# Fitting a nanobody to a Photorhabdus adhesin

How do you grip a surface where greasy and charged side chains sit side by side? At this site, leucine and isoleucine lie among lysine, arginine, aspartate and asparagine. A binder has to cover the hydrocarbon while offering the polar groups something in return for the water they lose.

Our target is an adhesin from Photorhabdus bodei, possibly a single domain of it: MESKAYDSRLPIPEVTKASNGFEIKSNTKHTPGAQGFRPNAGVEPRNSLELFERSIPTKDPKIRLSIDSQGDIHRFFNESKDGTGAFHWSGSSGDKNNALGNRELKNFNKEIKELRNKK

Our starting binder is a nanobody: QVQLAESGGGLVQAGGSLRLSCAASGRTFETLFSGWFRQAPGKERDFVAGIFWDGSDPYYADSVKGRFTITRDNYKNTLYLQMDSLKPEDTAVYYCKGLFYFPEDDVFEIVWGQGTLVTVSS

Here is the predicted structure of the unmutated complex.
């Protein structure tokens, strides 16, 4: 049995059914101190479940977006090709290294207009 | 293109007050969000206060609640931060940030100001 050298907790450690009817689980690459953390992948916020529950669909059914109280846009991604898998937090406009930059924001102009009601 | 210009920084004694301004200028835009951030030497940039387009729900970092007040004058396109009861821990470069919609191009952009230094002496 392997032991962990570090006890950093994922924001959403187990597959969780959110109030929006979709499932979500944290990916370890986004949590400092978790096994598999990648410093350049961005840091998942501790309240990512709340942000996901307020998320809206986009024109890409694998992507959902929300906006936080700091004015940052958060992206959630579903890796499942058949749409049956869980989402995970995959970046925000506030990340230094994996930012949703102005180029990506242009792709979601209609969705960002709708986020005004989901803050 | 829109440019953000901060002003109002300076040296003030602990317990004092300052008012920061952030003027937005340039092409026609609509504001979805604007806010203040700060960066102390050797630290990450931290959120201070934010306000959405309707002005009804300003949001504050816990460290500044009750001492700082964010407001926006949509007529002047200027964001303000009233900073009262200042502490040495508030010493930082203060930046404004905006999430703007540009109707001519139908795009959203995030824009940052250049920063203004606030120094609070004990």
């Amino acid at each position: 049995m392997e032991s962990k050298a570090y006890d950093s907790r994922l924001p959403i450690p187990e597959v969780t059914k959110a109030s929006n009817g979709f499932e979500i689980k944290s990916n370890t690459k986004h949590t400092p101190g978790a096994q598999g953390f990648r410093p350049n992948a961005g840091v998942e916020p501790r309240n990512s479940l709340e942000l996901f529950e307020r998320s809206i669909p986009t024109k890409d059914p694998k992507i959902r977006l929300s906006i936080d109280s700091q004015g940052d846009i958060h992206r959630f991604f579903n890796e499942s090709k058949d749409g049956t898998g869980a989402f995970h937090w995959s970046g925000s406009s506030g990340d230094k290294n994996n930012a949703l930059g102005n180029r990506e924001l242009k792709n979601f102009n209609k969705e960002i207009k709708e986020l005004r009601n989901k803050k | 293109q829109v440019q953000l210009a901060e002003s109002g920084g300076g040296l003030v004694q602990a317990g004092g007050s300052l008012r920061l301004s952030c003027a937005a200028s340039g092409r026609t835009f609509e504001t979805l969000f604007s806010g203040w951030f700060r960066q102390a030497p050797g630290k990450e940039r931290d959120f201070v206060a934010g306000i959405f387009w309707d002005g009804s729900d300003p949001y504050y970092a816990d460290s500044v609640k009750g001492r700082f007040t964010i407001t926006r004058d949509n007529y002047k396109n200027t964001l303000y931060l009233q900073m009262d009861s200042l502490k040495p821990e508030d010493t930082a470069v203060y930046y404004c940030k905006g999430l703007f919609y540009f109707p001519e191009d139908d795009v959203f952009e995030i824009v940052w100001g250049q920063g203004t230094l606030v120094t609070v002496s004990s």

Residues are numbered sequentially along each chain, not by an antibody scheme. Every structure and effect here is a computed prediction, and real binding may differ. Each round mutates the running best and is compared with it.

## 1. F52P

Under F52P, predicted affinity moves sharply downward. The binder's Phe52, in CDR2, lies against the target's Ile67, Ser69 and Lys119, and with proline the model cannot place the binder reliably. Proline removes the broad aromatic face and constrains the backbone, and either could be responsible.

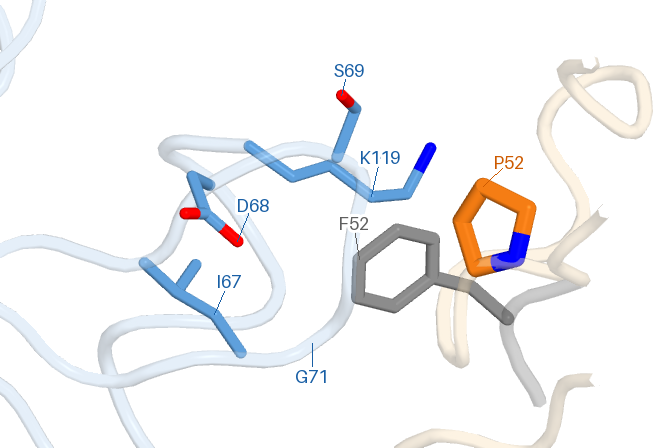
F52P laid onto the earlier design's pose near target Ile67, Ser69 and Lys119, with the old side chain gray, the new one orange and target residues blue. Dashes in these pictures mark polar contacts in a single prediction; the text follows the consensus of the predictions, so the two can differ.

## 2. D54W/Y59K/I110R

In silico, D54W/Y59K/I110R should greatly lower affinity. In the binder's CDR2, Asp54 grazes target Lys119 and Tyr59 rests on target Ser69. In CDR3, Ile110 touches target Leu105 and hydrogen-bonds through its backbone to target Asn102. The variant has no dependable pose. Adding positive charge near a lysine-rich surface may hurt, but we cannot single out a mutation.

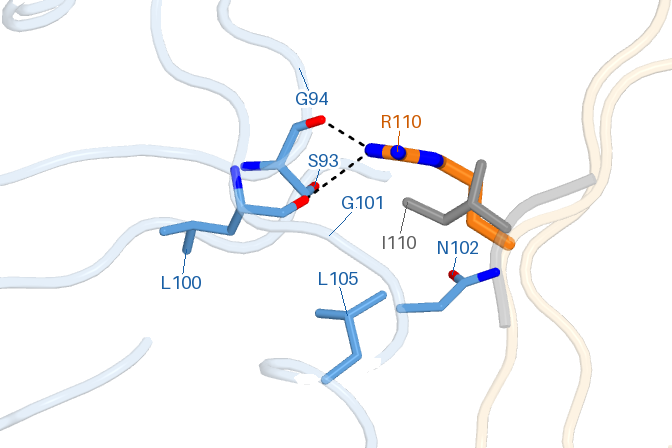
I110R near target Leu100, Asn102 and Leu105.

## 3. F108L

The F108L variant's predicted affinity decreases. The binder's Phe108, in CDR3, spans Asn109, Ile112 and Lys113 on a target helix. Leucine keeps the first two but no longer reaches Lys113, and a new salt bridge from binder Glu30 to target Arg116 does not compensate. I infer that this spot rewards a larger hydrophobic surface.

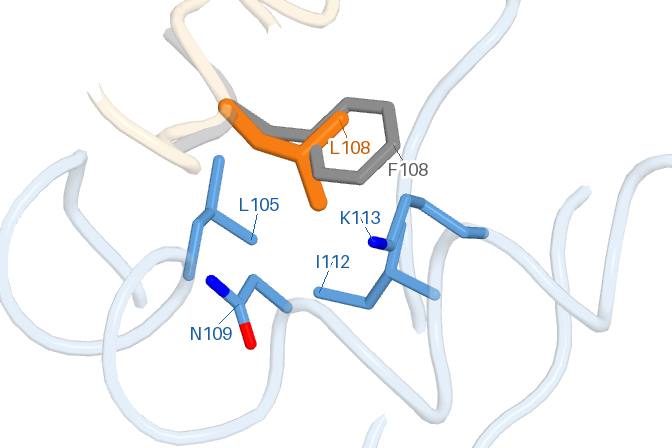
F108L beside target Asn109, Ile112 and Lys113.

## 4. F52G/V107T/F108S

The way I read the prediction, F52G/V107T/F108S is a large loss for binding. The binder gives up both phenylalanine rings we have just met, while its Val107, which leans on target Lys106, becomes more polar. No convincing complex emerges, plausibly because so much hydrophobic surface goes at once.

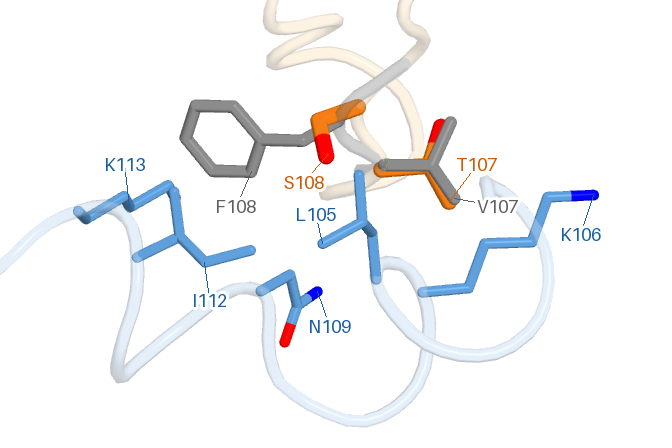
F108S and V107T laid onto the earlier design's pose near target Lys106, Asn109 and Ile112.

## 5. K97S

In silico, the K97S variant's affinity declines steeply relative to the running best. The binder's Lys97, at the base of CDR3, forms a salt bridge with target Asp72 and a hydrogen bond to the backbone of target Gln70. Serine is short and uncharged, and the pose becomes uncertain. This lone change suggests that lysine's reach and charge help anchor the binder.

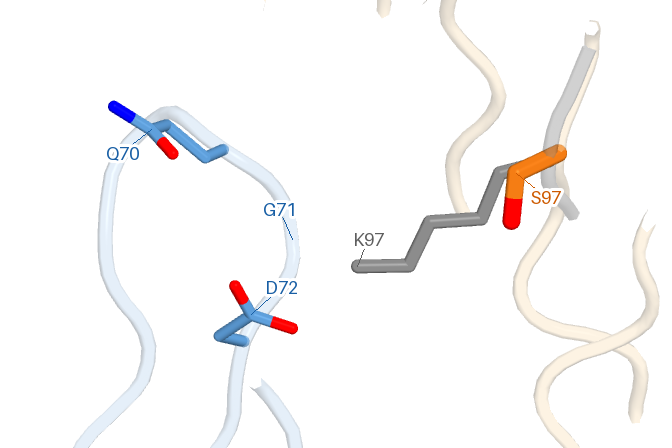
K97S laid onto the earlier design's pose beside target Gln70, Gly71 and Asp72.

## 6. D57L

Under D57L, predicted affinity moves upward. Neither aspartate nor leucine at this CDR2 position makes steady contact with the target, but the binder's neighboring Ser56 gains a hydrogen bond to target Lys119. The effect looks indirect, perhaps a shift in how the loop sits. We carry D57L forward.

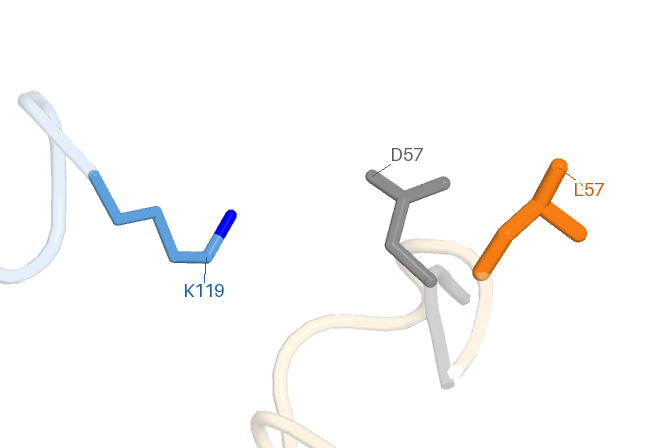
D57L with target Lys119.

## 7. F52G/D106T/F108Y

In silico, F52G/D106T/F108Y should lower affinity substantially. The binder loses the Phe52 ring, adds a hydroxyl to Phe108, and gives up the charge on Asp106, which hydrogen-bonds to target Asn109 and pairs with target Lys113. The model finds no trustworthy arrangement. With so much changed, this says little about tyrosine itself.

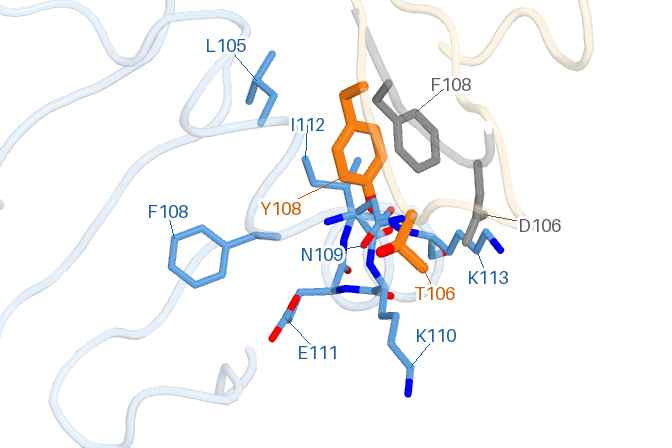
F108Y and D106T laid onto the earlier design's pose near target Asn109, Ile112 and Lys113.

## 8. L32W/F33Y/F52H

The L32W/F33Y/F52H variant's expected affinity falls a long way. In the binder's CDR1, Leu32 meets target Arg116, and Phe33 covers target Gln70 and Gly71. Both grow, binder Phe52 becomes a smaller, more polar ring, and the docking is left unresolved. Every variant replacing Phe52 has fared badly, though only proline is tested alone.

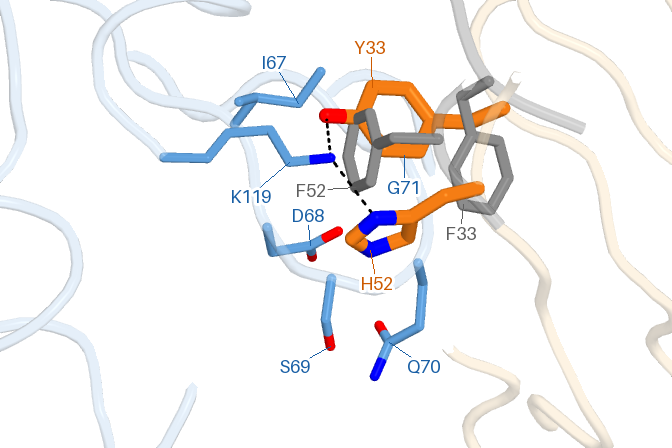
F33Y and F52H near target Ile67, Ser69, Gln70 and Gly71.

## 9. L32I/F108W

The way I see the model, L32I/F108W is a gain for binding. The binder's Ile32 keeps target Arg116 and adds Ile112 and Lys113. Its Trp108 leaves target Lys113, keeps Asn109 and Ile112, and reaches Ile73, Gly101, Asn102 and Leu105, with hydrogen bonds to both asparagines. A broad ring carrying an NH plausibly suits this mixed surface, although the mutations arrive together.

Around them, target Lys113 trades its polar links to binder Tyr101 and Asp106 for a salt bridge with binder Glu30, and binder Leu99 settles against target Ile73. We keep both mutations.

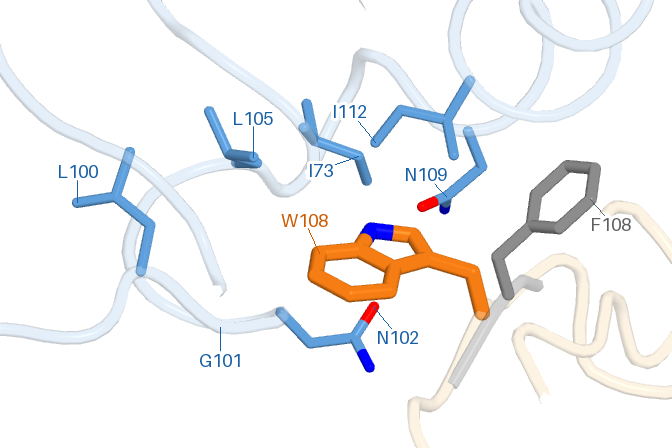
F108W among target Ile73, Asn102, Leu105, Asn109 and Ile112.

## 10. V107M/I110V

In silico, the V107M/I110V variant's affinity is on par with the running best. By now both CDR3 positions are peripheral. Binder Val107 skims target Asn109, and methionine merely adds a brush with Asn102. Binder Ile110 grazes target Asp72 and Ser93, while valine makes no lasting contact. Little seems to be at stake, and neither mutation is kept.

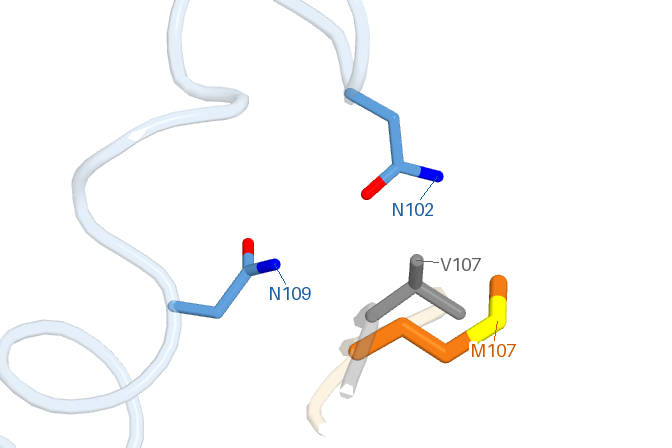
V107M near target Asn102 and Asn109.

## 11. I32V/Y101L/P103E

Under I32V/Y101L/P103E, computed affinity rises. Binder Tyr101, in CDR3, touches only target Lys113, whereas leucine nestles against Asn109, Ile112 and Lys113. Binder Val32 withdraws to target Arg116 alone, so the leucine may be taking over that stretch of helix. Binder Glu103 just brushes target Asn109, where proline had no steady contact.

Binder Trp53 and Asp54 also engage target Arg116, while binder Trp108 lets go of target Asn109. The credit belongs to the set, and all three mutations go forward.

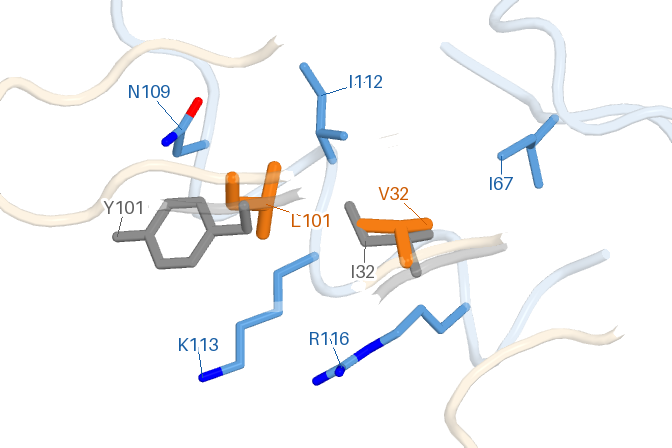
I32V and Y101L near target Asn109, Ile112, Lys113 and Arg116.

## 12. E30P/Y59W/D106S

In silico, E30P/Y59W/D106S should weaken binding considerably. Proline in the binder's CDR1 removes the Glu30 salt bridge to target Lys113. Binder Trp59 keeps target Ser69 but loses Lys119, and binder Ser106 retains a backbone hydrogen bond to target Asn109 but leaves Asn107. Binder Asp54 and Ser56 also release target Lys119. The damage appears spread across the polar contacts.

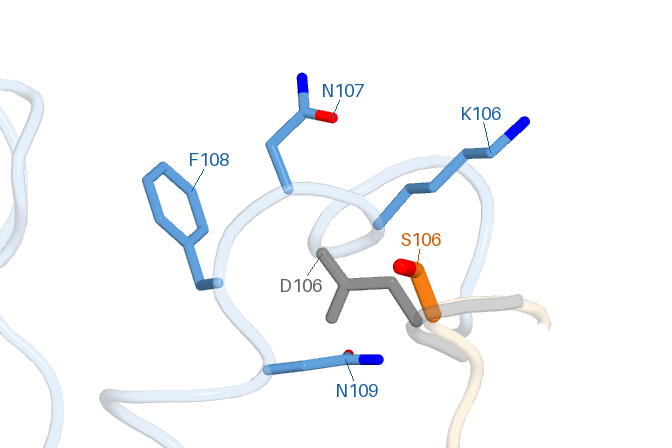
D106S near target Lys106, Asn107 and Asn109.

## 13. E30L/L99M/F102L

The E30L/L99M/F102L variant's predicted affinity drops markedly. Binder Leu30 lies against target Arg116 but cannot replace the salt bridge to Lys113. In CDR3, binder Met99 adds target Ile112 to Ile73, while Leu102 loses the backbone hydrogen bond that Phe102 makes to target Asn109. Binder Asp106 picks up target Lys113, yet this apparently cannot offset the combined losses.

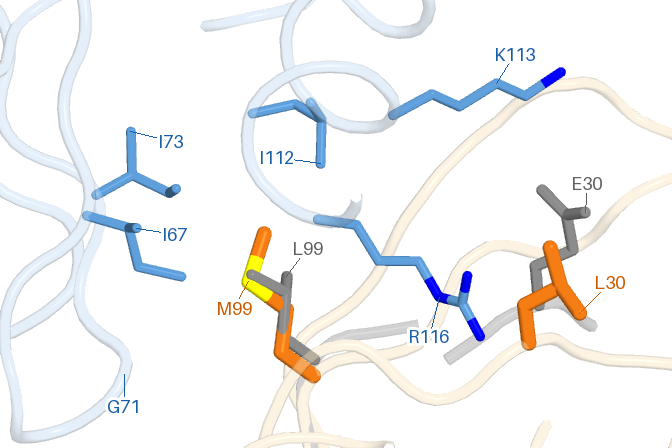
L99M and E30L near target Ile73, Ile112, Lys113 and Arg116.

## 14. F102W

As I read the prediction, F102W is a non-event for binding. Binder Phe102 meets target Asn109 through its backbone, and tryptophan only grazes that residue. Elsewhere, binder Phe52 gains target Arg116 and binder Val107 loses target Asn102. The larger ring seems to have nothing to fill, so phenylalanine stays.

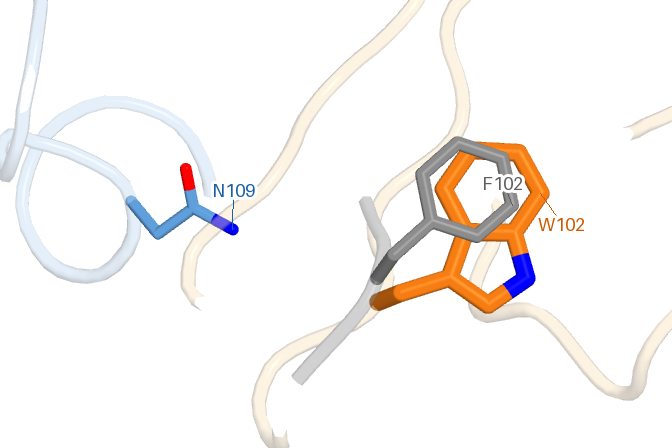
F102W beside target Asn109.

## 15. F33Y/I110Y

In silico, the F33Y/I110Y variant's affinity falls far below the running best. Binder Tyr33 keeps target Gln70 and Gly71 and adds a hydrogen bond to the Ser69 backbone. Binder Tyr110 turns a glancing contact into packing and hydrogen bonds with target Gly71 and Ser93. These gains do not explain the result. The tyrosines may displace other parts of the binder, since its Phe52 leaves target Ser69 and its Trp53 loses a hydrogen bond to target Arg116.

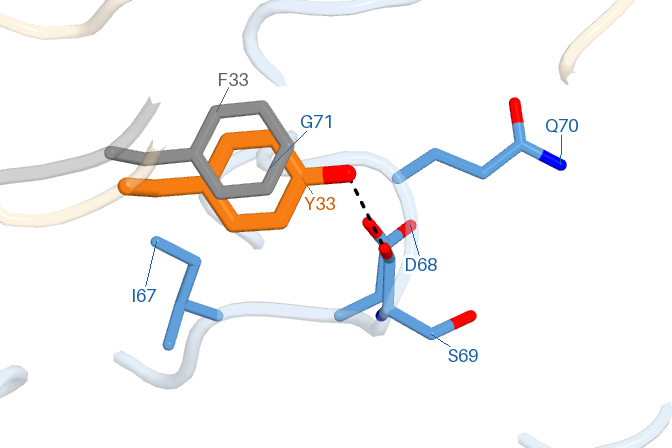
F33Y beside target Ser69, Gln70 and Gly71.

## 16. L99M

Under L99M, predicted affinity moves downward. Binder Leu99 sits on target Ile73; methionine keeps that contact and reaches Ile67, but binder Phe52 loses target Ser69. A compact, branched side chain may fit better than a long, flexible one. Methionine could therefore account for part of the decline in round 13.

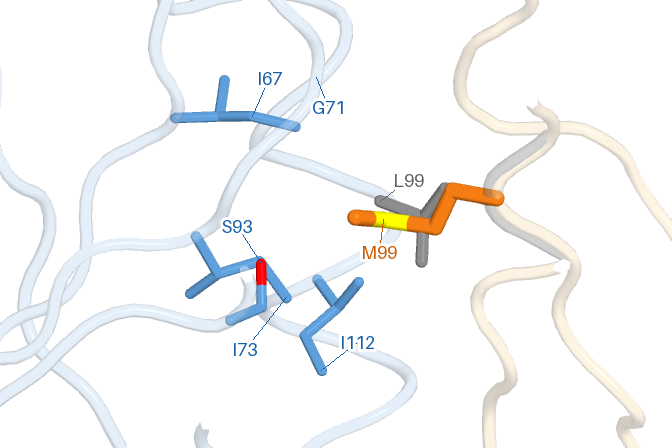
L99M near target Ile67 and Ile73.

## 17. W108T

In silico, W108T should lower affinity sharply. In the running best, binder Trp108 touches target Ile73, Ser93, Leu100, Gly101, Asn102, Leu105 and Ile112, and hydrogen-bonds to Asn102 and the Leu105 backbone. Threonine keeps only the packing on Leu105 and Ile112, adding a hydrogen bond to target Asn109. As with leucine earlier, a smaller side chain seems to leave too much uncovered.

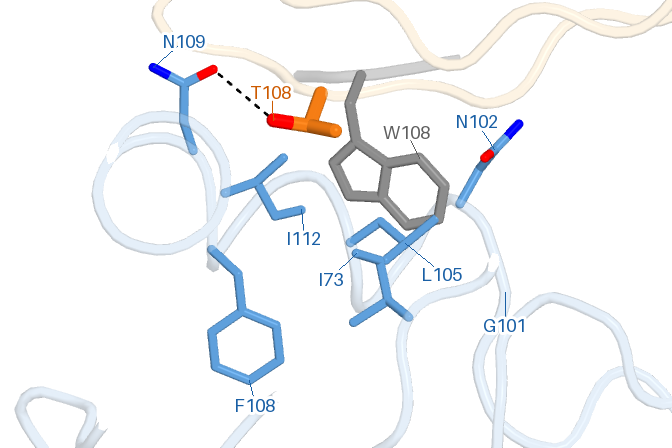
W108T among target Ile73, Asn102, Leu105, Asn109 and Ile112.

## What this target wants

The overall best comes from round 11 and differs from the start by L32V/D57L/Y101L/P103E/F108W. It is predicted to bind far better, with a confidently modelled interface.

Here is its sequence: QVQLAESGGGLVQAGGSLRLSCAASGRTFETVFSGWFRQAPGKERDFVAGIFWDGSLPYYADSVKGRFTITRDNYKNTLYLQMDSLKPEDTAVYYCKGLFLFEEDDVWEIVWGQGTLVTVSS

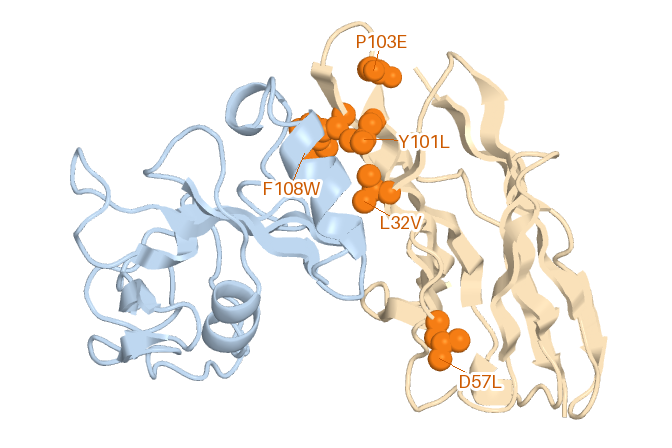
The final complex, with the target pale blue, the binder pale orange and side chains that differ from the start as orange spheres.

The predictions favor a large aromatic at binder position 108, with tryptophan spanning target Ile73, Leu105 and Ile112 and bonding to Asn102. They favor keeping binder Phe52 against target Ile67, and binder Lys97 within reach of target Asp72 and the Gln70 backbone. Single substitutions support each of these, and also support leucine at binder positions 57 and 99.

With less certainty, since the evidence comes from combined mutations, they favor binder Leu101 against the helix, a modest aliphatic residue at 32, and Phe33 over target Gln70 and Gly71. Around that core, the modelled interface uses acidic binder residues: Glu30 for target Lys113, Asp54 for Lys119, Glu44 for Lys96, and Asp106 for Asn107 and Asn109.

The predictions argue against shrinking the aromatic anchors, stripping the charged partners, or adding tyrosines at binder positions 33 and 110 together. Above all, they favor judging the whole interface, because a side chain can gain contacts while the design loses predicted affinity.